Nanobody mutations at a helical patch on a polyketide cyclase

The surface covered by this nanobody, on a polyketide cyclase from Actinomycetota, is made of helices and short loop segments. It is rich in acidic side chains, with small residues and accessible backbone between them. Every structure and outcome here is computed, and none of the binders was made or measured.

Target sequence: MGSRPLHYRFTVVVSGSTPDVSFEPREFVERYVAAWNGCDTDAMAQLITDDIVWADPALPGPARGIPAVREFMRTSCRAFPDLHFGEPDPPTLALTGDLVLWAWYMEGTHRGPIDPPGFRATGRTMRVEGVDQWTMRDDRIARYRAFYDMNDVARQLGIVPAPGSRAERGMVALQRLQARLSRR

Starting nanobody: EVQLLESGGGEVQPGGSLRLSCAASGFTIEYYWMSWYRQAPGKQREWVSIITYDSSIDYAESVKGRFTISRDNAKNTLYLQMSSLRAEDTAVYYCARVRGDSDPRDANPALYWGQGTLVTVKP

Structure prediction before any mutation:
Amino acid sequence: MGSRPLHYRFTVVVSGSTPDVSFEPREFVERYVAAWNGCDTDAMAQLITDDIVWADPALPGPARGIPAVREFMRTSCRAFPDLHFGEPDPPTLALTGDLVLWAWYMEGTHRGPIDPPGFRATGRTMRVEGVDQWTMRDDRIARYRAFYDMNDVARQLGIVPAPGSRAERGMVALQRLQARLSRR
Amino acid sequence: EVQLLESGGGEVQPGGSLRLSCAASGFTIEYYWMSWYRQAPGKQREWVSIITYDSSIDYAESVKGRFTISRDNAKNTLYLQMSSLRAEDTAVYYCARVRGDSDPRDANPALYWGQGTLVTVKP
């Protein structure tokens, strides 16, 4: 019965699905990946709504509207001129209603500043896996949220201390002092 | 793996025509900015033409009206139709996938280049 399948816990579209006449999810992913891999903010503007809300672990708060997303892309591409998004094998794409979950990896070489907050290029490479959540409207992303381990990225780039390092032990010592003082 | 492979170069008389091809693999050319460049002996590489993801097209002034860039998305192939060829068009021609945030005339406009194909216009 077509009116009941959305309550099924396993309604997942992995690939090749066409939920309606105008939206083809595999083609959309190709366009999205091309926009990032080509650092093409005009192409991205065609994939998002004018009122886009874009949440990313690299941002202190959501980017709102096309100009803010363009600036986030420019900053990312400046920091990592060779930034590359790809898909795991096998590709993973799930759709339910207007929601898309899309698994990816990204990699790049840190050759430009990350500003804000102002980190200098480290010359190190990074690779991380993540998942995007897209809420679609009119075949464009209206709400965007990326999930990935930003702390792992920061460790790979050498911006934060490695677990078990002297620098980490110093941070722990400082935290313990601060915690004691704040119990007053 | 991204690869670009040019073909169609050769010798031609002044006023003649050639069509260059650039077969792309490892990506879908429809969604990227694609450009042609050329390098004459003893000269710097120069930008020739560009086609963007939305099929916007531009040309260097020296080739406007004589050269036509196009693509066949089903074949994943970029083309450069050259006509009214002149001696100054003699060069090795390259295709490239260029970044959307770069000026194609910059010194390092692209990460991905073909091997080049030689076009010689006889004196």

Residues are numbered sequentially along each chain, without an antibody numbering scheme. All mutations are in the nanobody, whose binding loops are CDR1, CDR2 and CDR3. Each trial modifies the current lead, meaning the best design so far, beginning with the starting nanobody.

Trial 1 is Arg99Lys + Leu111Ala, both in CDR3. Arg99 rests against target Pro81 and hydrogen-bonds to its backbone, while Leu111 touches target Asp82. If built, would this variant beat the current lead at binding?

Result: Probably not; it is predicted to fall far short. No reliable binding position emerges. Both side chains become shorter, which may loosen their hold on this target loop.

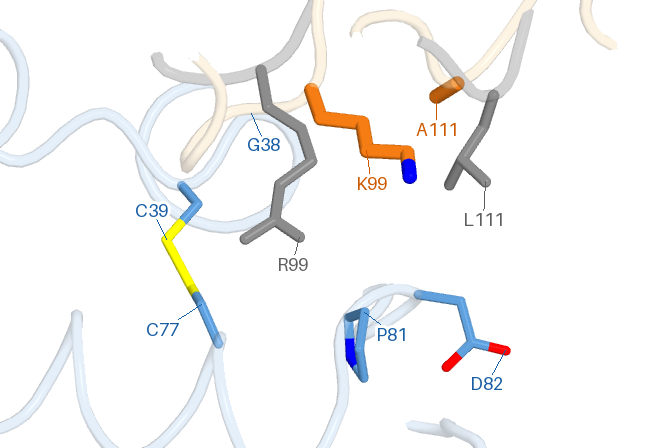
Arg99Lys + Leu111Ala overlaid on the earlier pose near target Pro81 and Asp82, with old side chains gray, new ones orange and target residues blue. Each close-up shows one of several predicted models, with close polar atoms joined by dashes; a bond that most other predictions lack is treated as absent in the text.

Trial 2 is Tyr32Thr + Gly100Trp. In CDR1, Tyr32 lies against target Ala34 and Asn37; in CDR3, Gly100 shares a backbone hydrogen bond with target Gly38. Is the variant going to bind worse?

Result: Yes, far worse in the prediction, and its placement is uncertain. Threonine offers less surface than tyrosine, and tryptophan may crowd the close approach of the two backbones.

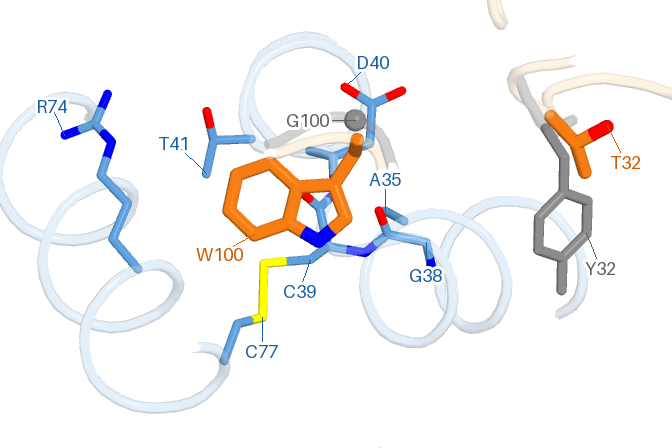
Tyr32Thr + Gly100Trp on the earlier pose, with target Gly38, Cys39 and Asp40.

Trial 3 is Tyr32Asn + Tyr53Lys. Tyr32 touches target Ala34 and Asn37. Tyr53, in CDR2, covers target Asp40, Asp42 and Ala43 and hydrogen-bonds to the Asp42 backbone. Would the variant outcompete the current lead?

Result: No, it is expected to lose heavily. The model finds no convincing fit. Lysine complements the aspartates in charge, but perhaps that cannot repay the loss of two aromatic rings.

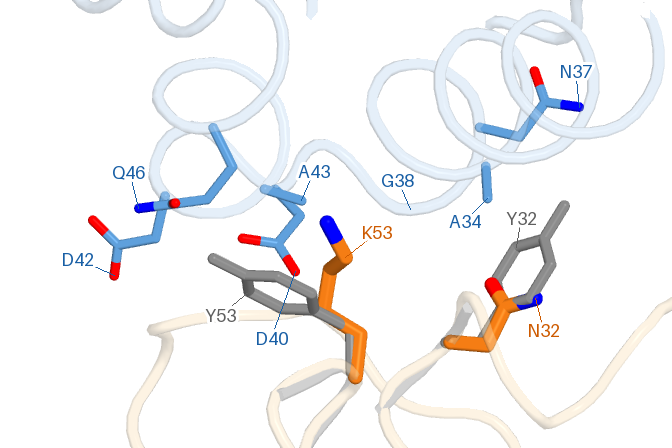
Tyr32Asn + Tyr53Lys on the earlier pose, with target Ala34, Asn37, Asp40 and Asp42.

Trial 4 is Trp33Lys + Asp101Met. Trp33, in CDR1, leans on and hydrogen-bonds to target Asp40. Asp101, in CDR3, touches target Cys39, and their backbones hydrogen-bond. Is this version a better binder than the current lead?

Result: No, it is predicted to be much poorer. Its contacts cannot be assigned, so either mutation, or both, could be responsible.

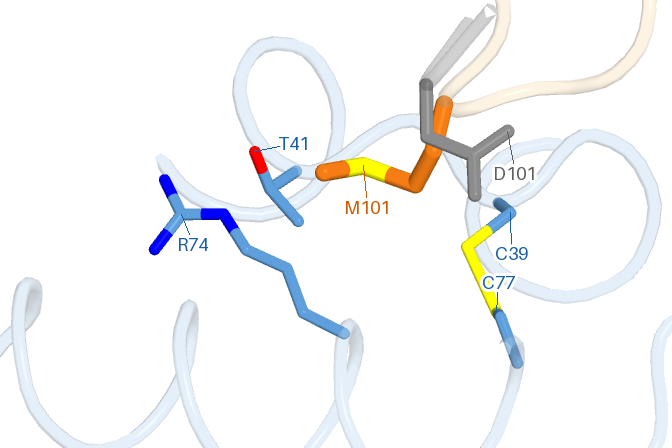
Asp101Met on the earlier pose, with target Cys39, Thr41 and Arg74.

Trial 5 is Arg99Trp + Asp101Ile. The outgoing CDR3 residues touch target Pro81 and Cys39, respectively, and bond to the backbone there. Is the change positive, negative or null for affinity?

Result: Strongly negative, by prediction. No dependable complex appears. Replacing two charged side chains with bulky hydrophobic ones may alter how CDR3 presents its backbone.

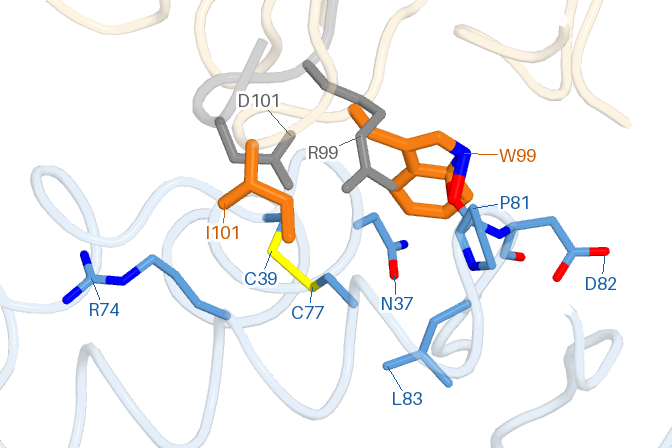
Arg99Trp + Asp101Ile with target Cys39, Arg74 and Pro81.

Trial 6 is Tyr32Asn + Arg99Tyr. Tyr32 meets the target helix at Ala34 and Asn37, while Arg99 holds the target loop at Pro81. Assuming this variant were made, would it beat the current lead?

Result: Probably not; its computed binding is far weaker, with no clear docking position. Asparagine may cover the helix too sparsely, although this pair cannot separate the two effects.

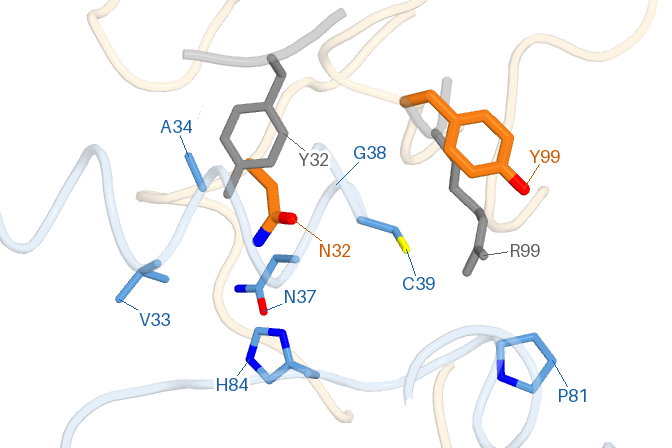
Tyr32Asn + Arg99Tyr with target Ala34, Asn37 and Pro81.

Trial 7 is Tyr53Ile + Asp101Tyr. Tyr53 lies over target Asp40, Asp42 and Ala43, and Asp101 pairs backbones with target Cys39. Will binding get worse?

Result: Yes, a large loss is predicted, and the new contacts are unresolved. Isoleucine has no side-chain donor for the acidic patch, and a ring at binder position 101 might disturb the backbone pairing.

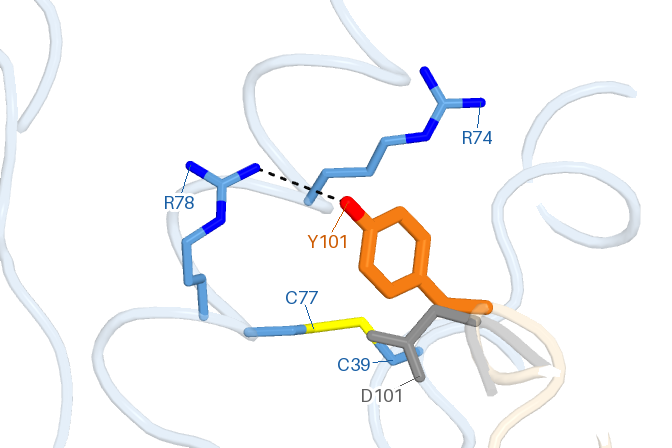
Asp101Tyr with target Cys39, Arg74, Cys77 and Arg78.

Trial 8 is Tyr31Met + Tyr53Ile. Tyr31, in CDR1, hydrogen-bonds to target Glu27 and lies along target Glu30, Arg31 and Ala34. Tyr53 covers the patch around target Asp42. Would this variant win a competition with the current lead?

Result: No, it is modelled as losing by a wide margin, without a trustworthy orientation. Both positions give up a ring and a hydroxyl, suggesting that hydrophobic bulk alone is insufficient at one or both.

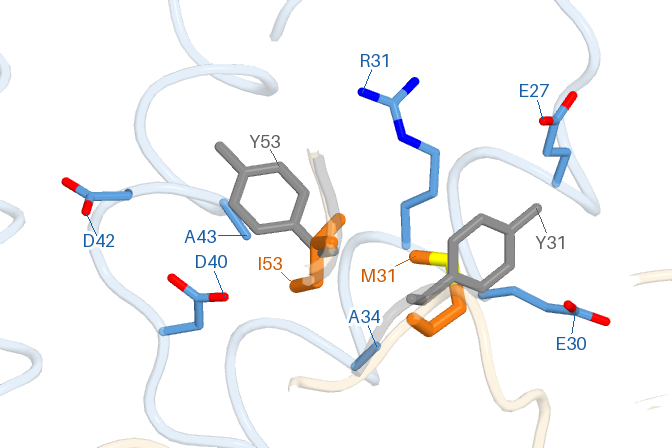
Tyr31Met + Tyr53Ile on the earlier pose, with target Glu27, Arg31, Asp40 and Asp42.

Trial 9 is Tyr31Leu + Arg99Lys. Tyr31 bonds to target Glu27, and Arg99 to the backbone of target Pro81. Does this pair make a better binder?

Result: No, a far poorer one is predicted, and where it sits is unclear. Leucine stays hydrophobic and lysine stays positive, so shape or hydrogen-bond geometry may be what is missing.

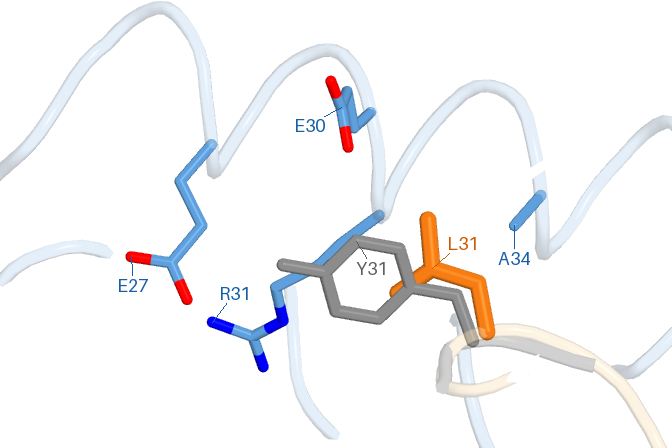
Tyr31Leu on the earlier pose, with target Glu27, Glu30, Arg31 and Ala34.

Trial 10 is Tyr32Pro + Tyr53His. Tyr32 contacts target Ala34 and Asn37, and Tyr53 contacts target Asp40, Asp42 and Ala43. Should the effect on affinity be rated positive, negative or null?

Result: Negative, with a large predicted loss and no credible bound arrangement. Proline removes a backbone NH and restricts the chain, so it could distort CDR1. The histidine's part cannot be read from this pair.

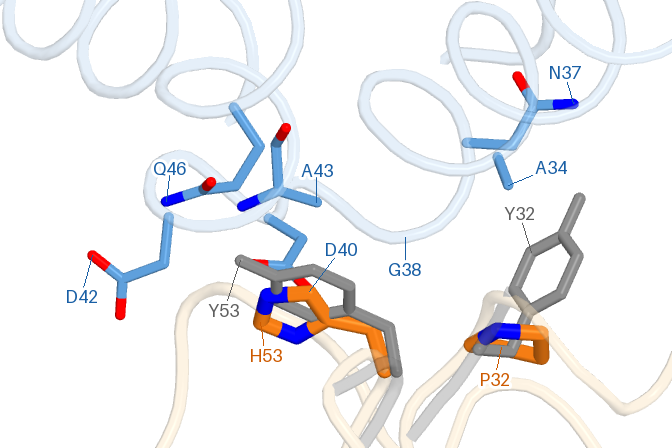
Tyr32Pro + Tyr53His on the earlier pose, with target Ala34, Asn37, Asp40 and Asp42.

Trial 11 is Tyr53His + Leu111Val. Tyr53 bonds to the backbone of target Asp42, and Leu111 rests on target Asp82. If built, would this variant beat the current lead?

Result: Most likely, yes; it is predicted to bind far better, and both mutations pass into the current lead. His53 hydrogen-bonds to target Asp40 while still touching Asp42 and Ala43, and Val111 has no persistent target contact. A compact ring that can donate to a carboxylate plausibly suits this patch, though neither mutation is tested alone. The shared histidine also makes proline the likelier problem in trial 10.

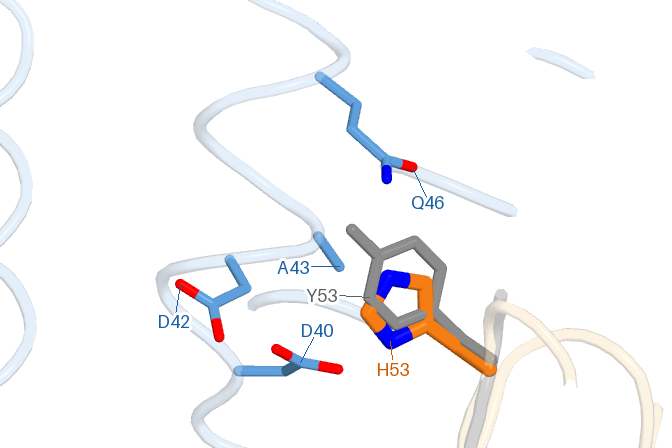
Tyr53His with target Asp40, Asp42, Ala43 and Gln46.

Trial 12 is Asp54Pro + Arg99Gln. Asp54, in CDR2, makes no lasting contact with the target. Arg99 now touches target Cys39 as well as Pro81, keeping its bond to the Pro81 backbone. Is this variant going to bind worse?

Result: Yes, much worse by prediction, and it cannot be placed reliably. Proline might reshape the loop carrying binder His53, or glutamine might serve the Pro81 contact poorly.

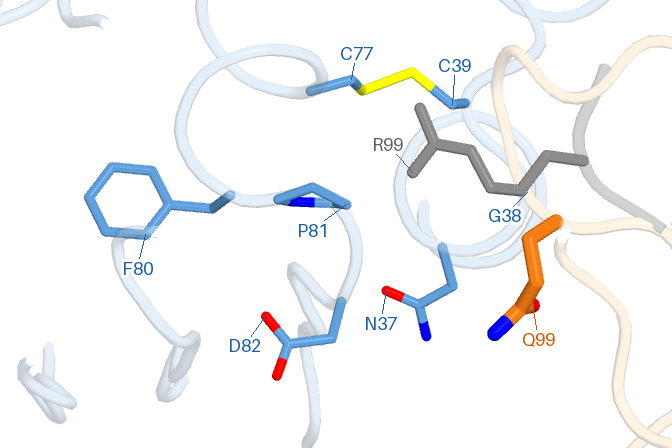
Arg99Gln on the earlier pose, with target Cys39, Phe80 and Pro81.

Trial 13 is Tyr31Asp + Arg99Val. Tyr31 bonds to target Glu27 and lies against Glu30, while Arg99 spans target Cys39 and Pro81. Would the variant outcompete the current lead?

Result: No, it is expected to trail far behind, with no well-defined complex. Aspartate may be repelled by the target glutamates, and valine's side chain cannot hydrogen-bond.

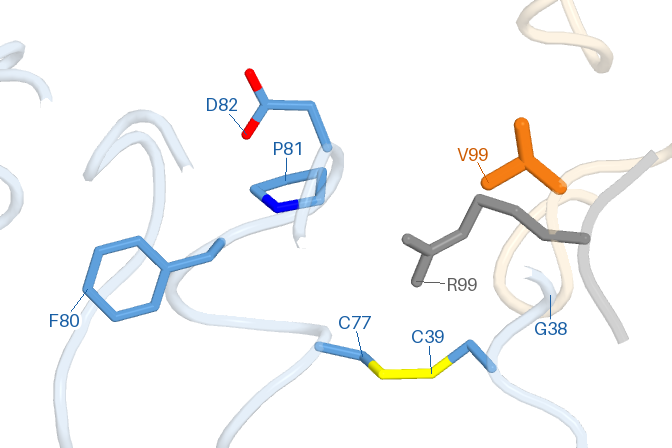
Arg99Val on the earlier pose, with target Cys39, Pro81 and Asp82.

Trial 14 is Asp54Asn + Gly100Arg. Asp54 has no regular target partner, whereas Gly100 pairs backbones with target Gly38. Is this version a better binder than the current lead?

Result: No, its modelled binding is far poorer and its position doubtful. Asparagine is a mild substitution, so the stronger suspect is arginine, which needs room that glycine does not.

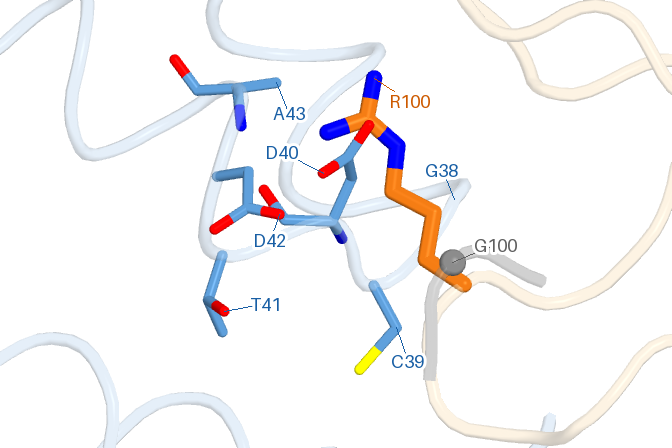
Gly100Arg on the earlier pose, with target Gly38, Cys39 and Asp40.

Trial 15 is Tyr31Arg + His53Lys. Tyr31 bonds to target Glu27 and covers the adjoining helix, and His53 bonds to target Asp40. Is the pair positive, negative or null for affinity?

Result: Sharply negative, according to the prediction. No contacts can be trusted. Ring shape may matter more at these positions than added positive charge, even on an acidic surface.

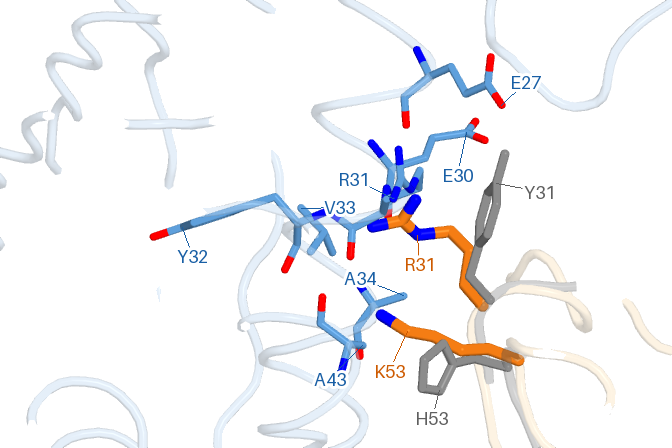
Tyr31Arg + His53Lys on the earlier pose, with target Glu27, Glu30, Arg31 and Ala43.

Trial 16 is Trp33Gln + Arg99Tyr. Trp33 touches and hydrogen-bonds to target Asp40. Arg99 touches target Cys39 and Pro81 and bonds to the latter's backbone. Were it made, would this variant beat the current lead?

Result: Most likely, yes; predicted binding improves, and both mutations join the current lead. Gln33 has no consistent target contact, while Tyr99 keeps the bond to the Pro81 backbone. Binder Arg97 gains a hydrogen bond to the backbone of target Asn37, and binder Gly100 gains a backbone bond with target Cys39. Binder Asp101 loses its packing against Cys39 and comes near the like-charged target Asp40.

The pair may let CDR3 settle into better hydrogen bonding that outweighs those costs, though the credit cannot be divided. Since tyrosine is acceptable at position 99 here, Tyr32Asn looks the likelier cause of the loss in trial 6.

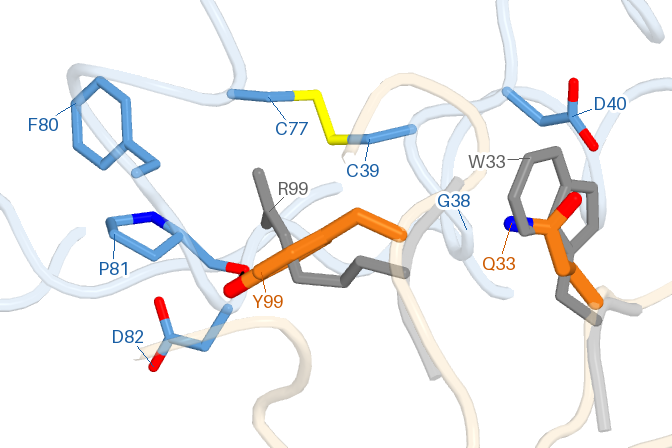
Trp33Gln + Arg99Tyr with target Gly38, Cys39, Asp40 and Pro81.

Trial 17 is Tyr32Met + Gln33Trp. Tyr32 now lies against target Ala34, Asn37 and Gly38, while Gln33 has no regular target partner. Will the variant bind worse?

Result: Yes, it is computed to bind far worse. The nanobody shifts, and neither new residue keeps a stable target contact. Binder Thr28 loses its hydrogen bond to target Glu30, and binder His53 loses its hold on target Asp40 and Asp42. Earlier leads carry Trp33, so removal of the Tyr32 ring is the more probable cause.

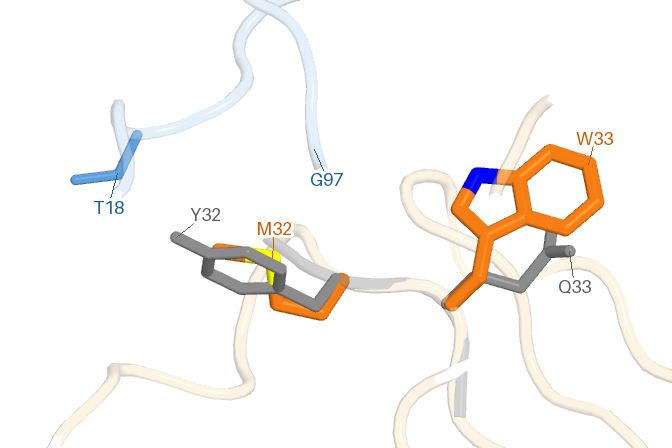
Tyr32Met + Gln33Trp, with the old binder laid onto the new pose, near target Thr18 and Gly97.

Trial 18 is Tyr32Met + Tyr99Lys. Tyr32 covers target Ala34, Asn37 and Gly38, and Tyr99 bonds to the backbone of target Pro81. Would this variant outcompete the current lead?

Result: No, it is predicted to lose heavily, with no reliable fit to examine. Two flexible chains may support the interface less well than the rings they replace, and the current lead stands.

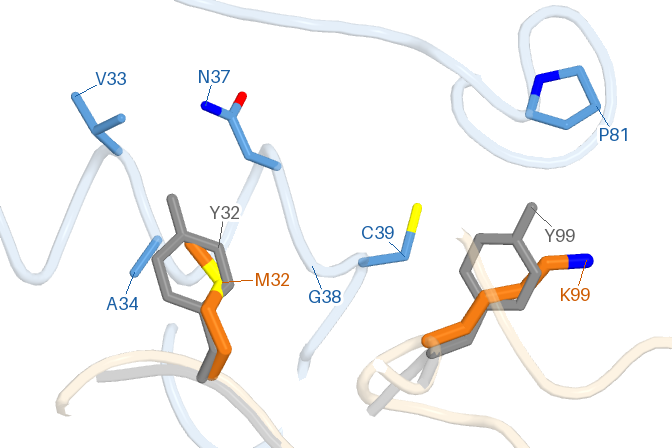
Tyr32Met + Tyr99Lys on the earlier pose, with target Ala34, Asn37, Gly38 and Pro81.

The best design overall is that of trial 16, carrying Trp33Gln + Tyr53His + Arg99Tyr + Leu111Val. It is predicted to bind far better than the starting nanobody, and its interface is modelled with moderate confidence.

Final sequence: EVQLLESGGGEVQPGGSLRLSCAASGFTIEYYQMSWYRQAPGKQREWVSIITHDSSIDYAESVKGRFTISRDNAKNTLYLQMSSLRAEDTAVYYCARVYGDSDPRDANPAVYWGQGTLVTVKP

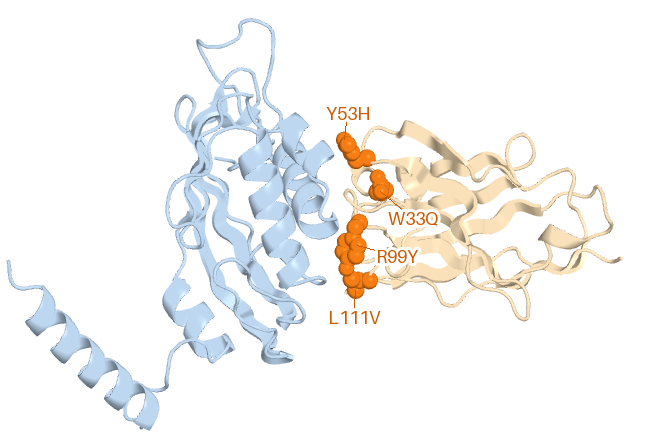
The whole final complex, with the target pale blue, the binder pale orange and side chains that differ from the start as orange spheres.

Against this target, the predictions favor rings over the helices and hydrogen bonds to exposed backbone. In CDR1, Tyr31 covers target Glu30, Arg31 and Ala34, Tyr32 covers target Ala34, Asn37 and Gly38, and the small polar Thr28 bonds to target Glu30. In CDR2, the compact polar ring of His53 bonds to target Asp40 and rests on Asp42 and Ala43.

In CDR3, the favored design has long hydrogen-bond donors, Arg97 and Tyr99, which bond to the target backbone at Asn37 and Pro81. Binder Gly100 pairs backbones with target Gly38 and Cys39. Binder Asp101 bonds to target Cys39 and Thr41 and forms a salt bridge with target Arg74, which may offset its closeness to Asp40. A small hydrophobic residue appears sufficient at binder position 111, where valine ends up against target Pro81, and binder position 33 need not touch the target.

The predictions disfavor variants that remove the rings at binder positions 31, 32 or 53, add bulk at 100, or put hydrophobic residues at 101. Adding positive charge opposite the acidic residues does not rescue any variant tried. Because every mutation comes with a partner, these preferences for individual positions remain inferences.